The surface of Flavobacteriia dihydrolipoamide dehydrogenase covered by this nanobody was a stretch of β-strands, with leucine, valine and proline set among polar side chains, and beside it a polar patch on a short helix and its flanking loops. All structures and binding outcomes described here came from computational prediction, not from measurement.

Target sequence: MKKILLLLVIAAGFSACEGDQGPPGFDGVNIVAQSFETTVNFSAPDYSVLVPYPNNITVFPNDMTLAYILFDQVPGNNGGLVDVWRLLPQTLYTDFGEFQYNYDFTNGDATLFLDGPASTDFNNLTTADLNNQTFRIVILPAELANNPLLDVTDYEAVMNLANLNNSDIIKIEN

Starting nanobody: EVQLVESGGGLVQAGGSLRLSCVASGIDIGTRGMAWYRQPPGNERDWVATIFKYNPYYADSVKGRFTVSRDNAKNTLYLQMNSLEPEDTATYYCWDSYDQIWGQGTLVTVSS

The predicted pose of the binder on its target:
Amino acid sequence: MKKILLLLVIAAGFSACEGDQGPPGFDGVNIVAQSFETTVNFSAPDYSVLVPYPNNITVFPNDMTLAYILFDQVPGNNGGLVDVWRLLPQTLYTDFGEFQYNYDFTNGDATLFLDGPASTDFNNLTTADLNNQTFRIVILPAELANNPLLDVTDYEAVMNLANLNNSDIIKIEN
Amino acid sequence: EVQLVESGGGLVQAGGSLRLSCVASGIDIGTRGMAWYRQPPGNERDWVATIFKYNPYYADSVKGRFTVSRDNAKNTLYLQMNSLEPEDTATYYCWDSYDQIWGQGTLVTVSS
């Protein structure tokens, strides 16, 4: 581990938000993307979960916050499963109506919630809809977010452009 | 600790049916991808079927004959095998994608 080289960067106004994502920039803007993963349960009456950002993540006003749900796992080549991530909001259609997984965010947290028309009774949702739902939150600096080649619905393209490694994503319990 | 225990294997004549069960403990099978694999005698393990939440997937060799399902209340994964052929003879294994844990297997022998 090359900790000595990081000391030179720290001397130039290092923020306390050290992590695998690299340090934030010196001028109160992010220069690298950040991410984390959380698994939540939705329950009555709110069907809503507030997720504070991990301490090593700093979000600035011009950052773009994206949320992806683990929607499916499909067979990969020669065994194993491949995760399928979908950008929120994600609508599902049930026998009892439609609902969506949705989110909003501040500079300190994101809220994950179920939304839908008043006619959809969330009490009819199953444990497969409600429990152990896994989300990845990706925070893009404004310059990456404004890249005209970026398709935010393509999770792997976002992770690749952002230099985020799927194996290094911090997992937090909620 | 995570444990997966398969059952329901046995000897069956071609054209017959069997239902395999995989009872899980230490995990909730509803929260992760679960799969069936099989190992024919003297061969490598081959993927058979997978399920995550609602969506099952099948190998081409078993599509239309096998059905994967689960009962989350019993924490049990099932494989319904219909129209069995001698080529289906194998030890069948349950697999948990998250912990990458295998069951001990259950032998299925299909005679002509």

Residues are numbered sequentially along each chain, not by an antibody scheme. In the starting model, CDR2 supplied much of the interface. Its F52 lay across target residues L70, F71, D72 and Q73, while K53 hydrogen-bonded to the target's Q133 and L70 backbone. Binder Y54 bonded to target T126 and D129, and binder N55 and Y57 converged on target D72. From CDR1, T31 met target N132 and the G33 backbone bonded to target Q73. Framework residues Y37, W47 and T50, with W95 and S97 of CDR3, covered the target's P75 and G79 to L81.

Round 1 made G30Q in CDR1, and the computed result was tighter binding than the start. The glycine had made no lasting contact, whereas the glutamine hydrogen-bonded to target T127 and rested against A128. Binder D28 and T31 also picked up T127, although binder S97 lost target L81. A longer polar side chain probably helped tie CDR1 to the short helix. This design became the incumbent, the one on which further substitutions were made.

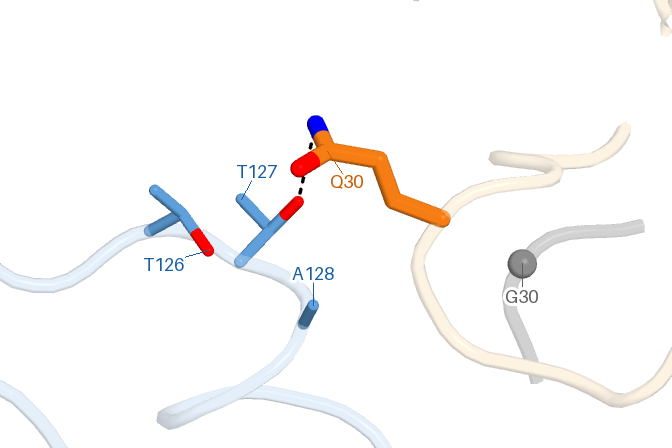
G30Q beside target T126, T127 and A128, with the old side chain in gray, the new one in orange and target residues in blue. Throughout, dashed lines are the polar contacts of just the one model drawn; some don't hold up in repeat predictions, and the text doesn't count them.

Round 2 combined G33E, F52V and K53L, which relative to the incumbent greatly weakened the predicted association. Binder G33 had grazed target Q73, F52 had covered the target's L70 to Q73 strand, and K53 had bonded to target Q133. The variant could not be placed reliably, so its contacts were unknown. Valine offers less surface than phenylalanine, a leucine side chain cannot hydrogen-bond, and glutamate adds bulk and charge, so any of the three could have contributed.

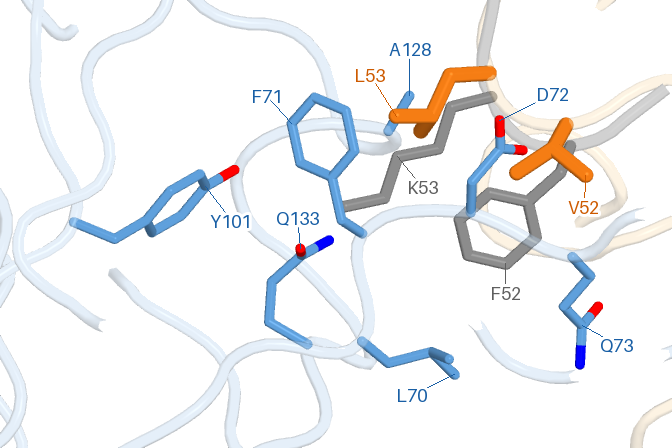
F52V and K53L, with the variant laid onto the earlier design's pose, near target L70 to Q73, Y101, A128 and Q133.

Under F52Y, Y54S and N55L, in round 3, modelled affinity fell steeply, and no trustworthy binding mode emerged. In the incumbent, Y54 had bonded to target T126 and D129, and N55 to target D72. Serine was probably too short to keep the former bonds, and leucine lacked the amide for the latter. The hydroxyl added to binder F52 might also have fitted poorly against the strand, but the effects could not be separated.

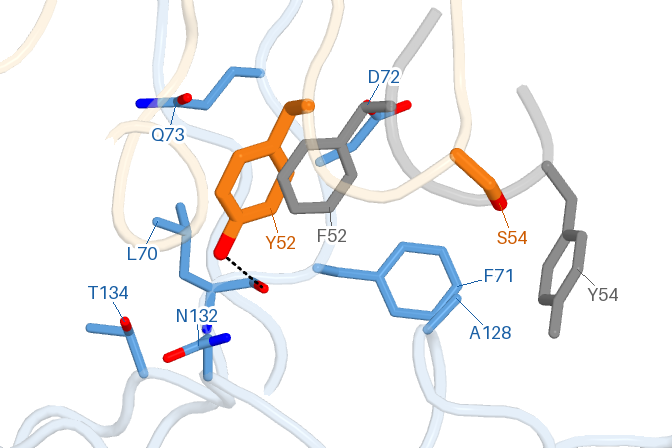
F52Y and Y54S with target L70 to Q73, A128, N132 and T134.

Following F52G alone, in round 4, predicted binding was sharply reduced. The ring that had spanned target L70 to Q73 was gone, and the nanobody no longer settled into a convincing position. This suggested that the ring anchored the interface, though glycine may also have loosened CDR2.

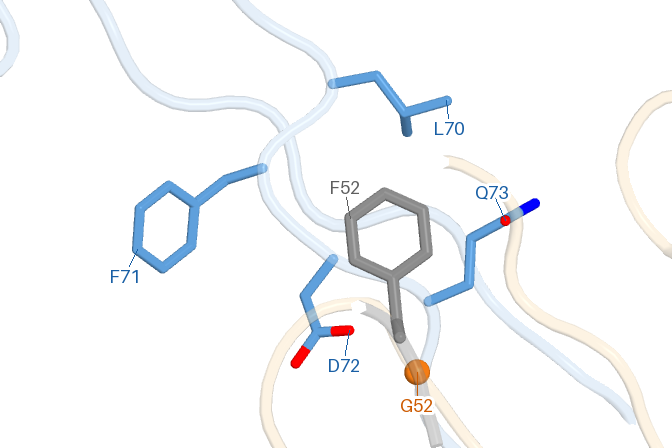
F52G opposite target L70, F71, D72 and Q73.

Round 5 brought R32K, G33D and Y54F, and the expected affinity trailed the incumbent's by a wide margin. Binder R32 and G33 had only brushed target N132 and Q73, respectively, while Y54 had bonded to target T126 and D129. Phenylalanine lacks the hydroxyl for such bonds, and aspartate may have crowded the space that glycine left open. With no dependable model of the complex, both explanations remained conjecture.

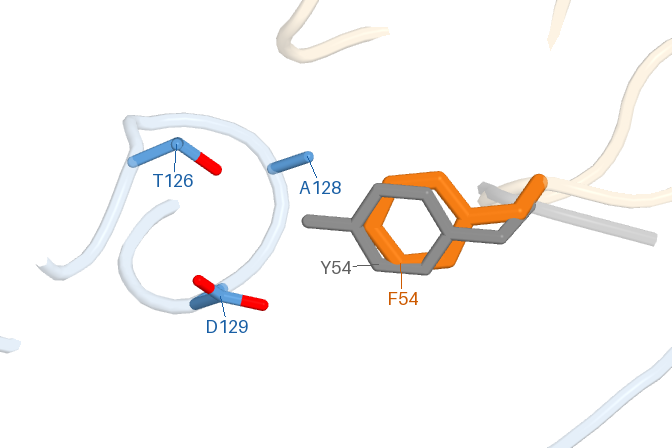
Y54F alongside target T126, A128 and D129.

For Y98S in CDR3, round 6, the computed outcome against the incumbent was a wash. The tyrosine had made only glancing contact with target T39, N132 and E173, and the serine made none that persisted. The ring apparently contributed little, and the incumbent stayed.

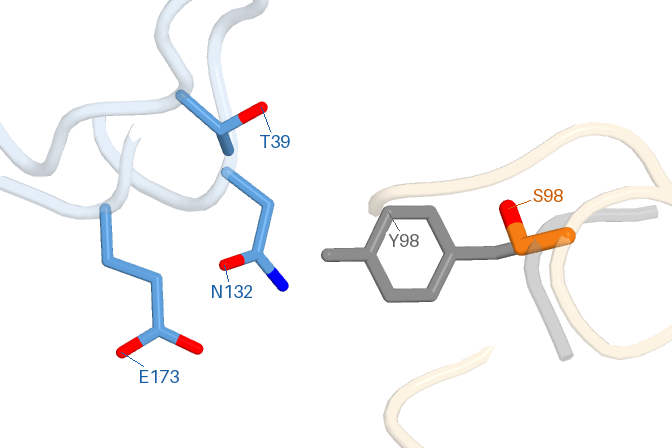
Y98S with target T39, N132 and E173.

Round 7 tried Y57I in CDR2, for which the calculation gave weaker binding. The tyrosine had hydrogen-bonded to target D72 and lain against D72, V74 and P75. Isoleucine kept the nonpolar contacts with V74 and P75 but lost the aspartate, and binder N55 stopped leaning on it too. Hydrophobic contact alone seemed insufficient next to a carboxylate that could accept a hydrogen bond.

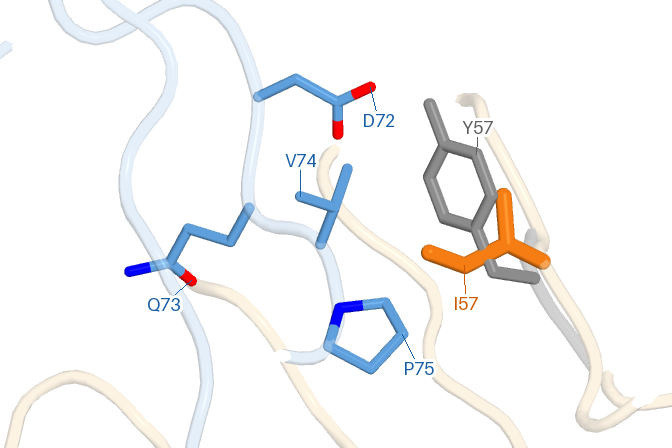
Y57I next to target D72, Q73, V74 and P75.

Relative to the incumbent, Y98L in round 8 did not appreciably alter the predicted association. Leucine just reached target N132, where tyrosine had skimmed T39, N132 and E173. Like serine, it presumably gave up little and added little, and it was not kept.

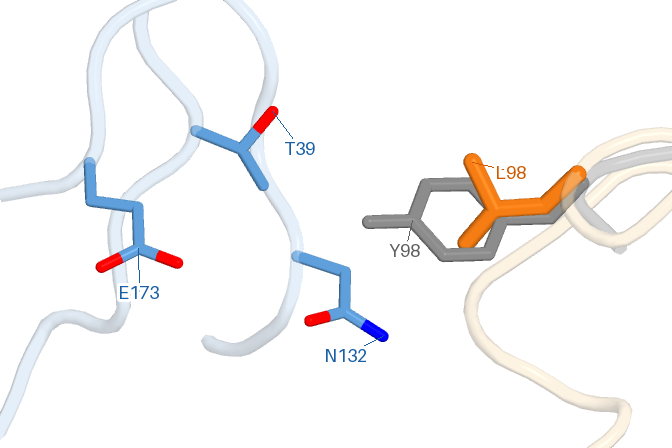
Y98L with target T39, N132 and E173.

Under the round 9 substitutions, D28I, G33T and Y98R, computed affinity dropped a long way, and the nanobody's placement became uncertain. An isoleucine side chain could not replace the hydrogen bond from binder D28 to target T127. Threonine put a branched side chain where glycine had sat close to target Q73, and arginine brought positive charge to a lightly engaged position. As in rounds 2 and 5, replacing G33 accompanied a large loss, but again in company with other changes.

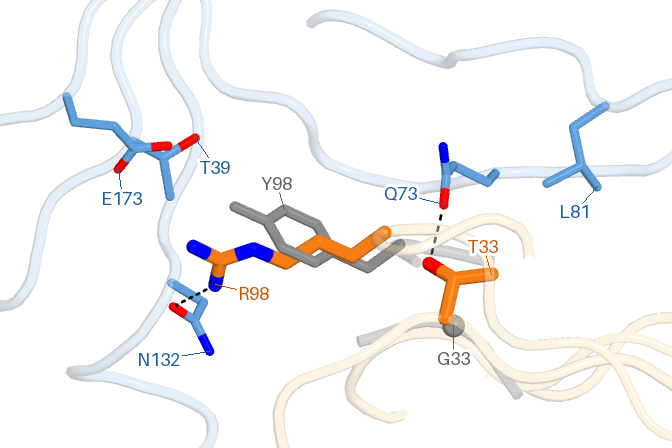
Y98R and G33T among target T39, Q73, L81, N132 and E173.

Following Q30G, R32Y and Y57K in round 10, modelled binding was much reduced, and the nanobody shifted on the target. Reverting position 30 removed its contacts with target T127 and A128. Binder D28 and T31 also let go of T127, and T31 of target N131. The new Y32 met target L70, while K57 formed a salt bridge with target D72 and kept V74 but not P75. Binder Y37 and W95 gained contacts around target G79 and G80. These additions did not compensate, perhaps because CDR1 had released the helix, though no single substitution could be blamed.

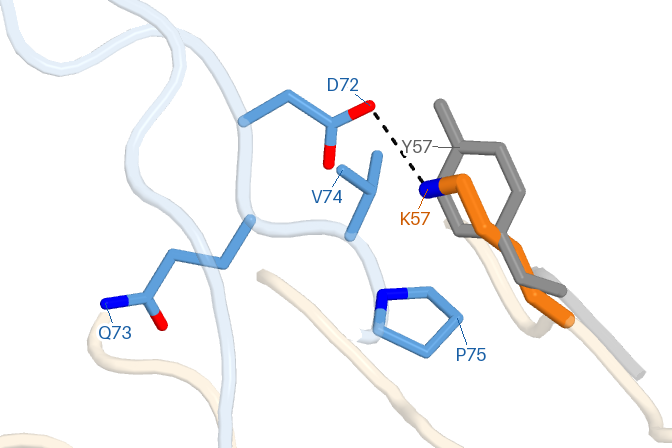
Y57K facing target D72, Q73, V74 and P75.

The predicted affinity conferred by T31L, in round 11, fell short of the incumbent's. This CDR1 threonine had nestled against target T127, N131 and N132, whereas leucine touched only N132. Binder D28 lost its bond to target T127 and Q30 its contact with target A128, although binder S97 regained target L81. The larger side chain probably disturbed the seating of the loop on the helix.

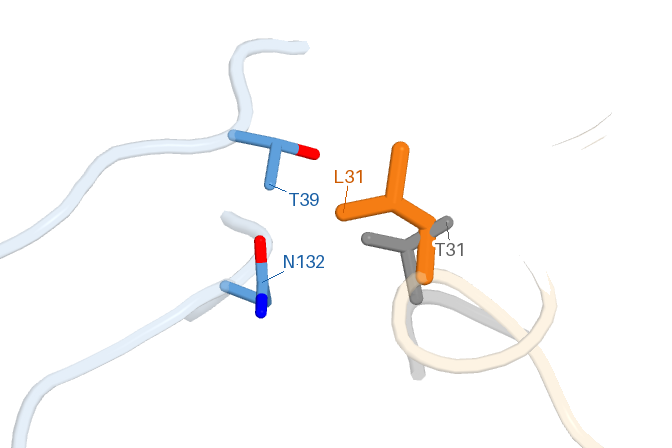
T31L, with the old binder laid onto the new pose, near target T39 and N132.

Round 12 made T50Q in CDR2, and the modelled outcome was neither a gain nor a loss. Glutamine preserved the contact with target L81 and added a hydrogen bond to the backbone of target Q73. The contacts did not explain why that bond brought no benefit, and T50 was retained.

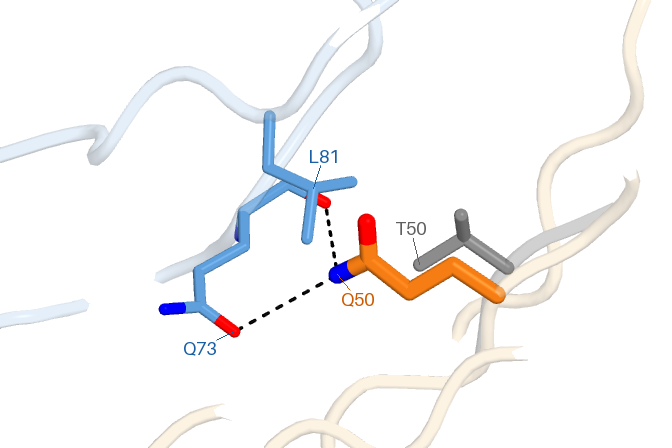
T50Q with target Q73 and L81.

Round 13 introduced F52Q, and binding was computed to be far weaker, with no credible arrangement of the complex. Glutamine is much larger than glycine, yet it too failed to stand in for the ring over target L70 to Q73. That pointed to a need for a broad, nonpolar face against the strand.

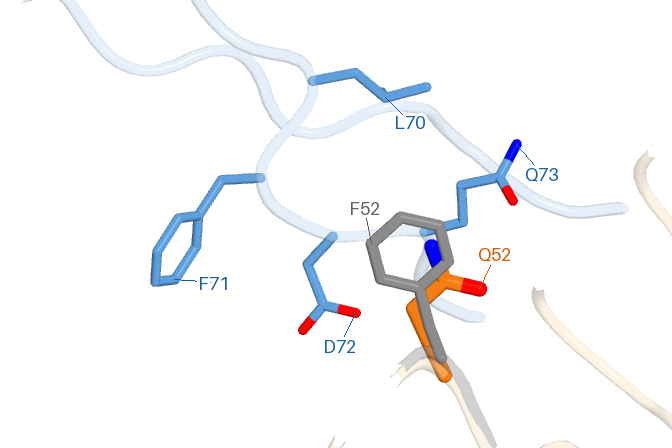
F52Q opposite target L70, F71, D72 and Q73.

Compared with the incumbent, Y98E in round 14 strengthened the predicted association. In place of tyrosine's faint contacts with target T39, N132 and E173, glutamate made a hydrogen bond to N132. A carboxylate is a good acceptor for an asparagine amide, and since serine and leucine had made no difference, the gain probably came from the new bond more than from removing the ring. Y98E joined G30Q in the incumbent.

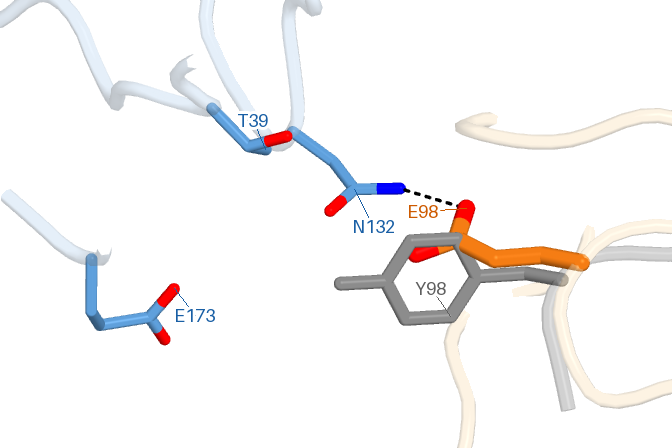
Y98E with target T39, N132 and E173.

Under Y54R, P56I and Y57H, all in CDR2, expected affinity rose in round 15. R54 exchanged tyrosine's hydrogen bonds to target T126 and D129 for a salt bridge with D129 and contact with target T94. H57 kept the bond to target D72 and the contact with V74, giving up P75. Position 56 had no stable contact before or after, though removing proline may have let the loop adjust. Binder K53 gained a bond to the target L70 backbone and closer contact with Q133, binder N55 moved its bond from target D72 to the F71 backbone, and binder T31 lost target T127. The salt bridge was a plausible contributor, but the substitutions were tested, and kept, only as a set.

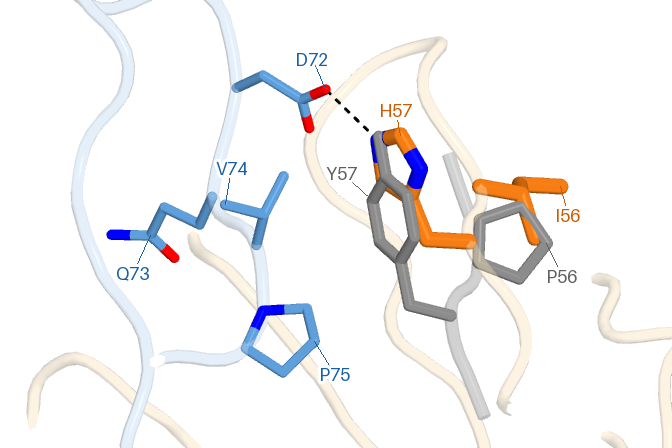
Y57H and P56I near target D72, Q73, V74 and P75.

The best design overall thus carried G30Q, Y54R, P56I, Y57H and Y98E. It was predicted to bind far better than the start, with a confidently modelled interface.

Final nanobody: EVQLVESGGGLVQAGGSLRLSCVASGIDIQTRGMAWYRQPPGNERDWVATIFKRNIHYADSVKGRFTVSRDNAKNTLYLQMNSLEPEDTATYYCWDSEDQIWGQGTLVTVSS

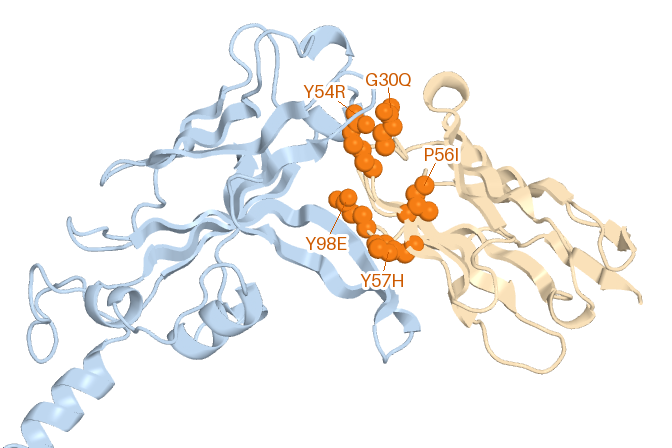
The whole final complex, with the target in pale blue, the binder in pale orange and side chains that differ from the start as orange spheres.

Taken together, the predictions favored a binder with phenylalanine at 52 lying across the target's L70 to Q73 strand, flanked by K53 and N55 bonding to that strand's backbone. At 57 they favored a ring able to hydrogen-bond to target D72, whether tyrosine or histidine, and at 54 a long side chain able to engage target D129, arginine in the best design. Around this core, they rewarded glutamine at 30 against target T127 and A128, a compact threonine at 31, and glutamate at 98. That glutamate bonded to target N132 when introduced, although the bond was not among the final model's contacts. Position 50 accepted threonine or glutamine against target L81.

The predictions argued most clearly against taking the ring from binder position 52, and also against leucine at 31 and isoleucine at 57. More tentatively, because these changes came only in combinations, they disfavored adding a side chain at G33 or removing the hydrogen-bonding groups at 53, 54 and 55.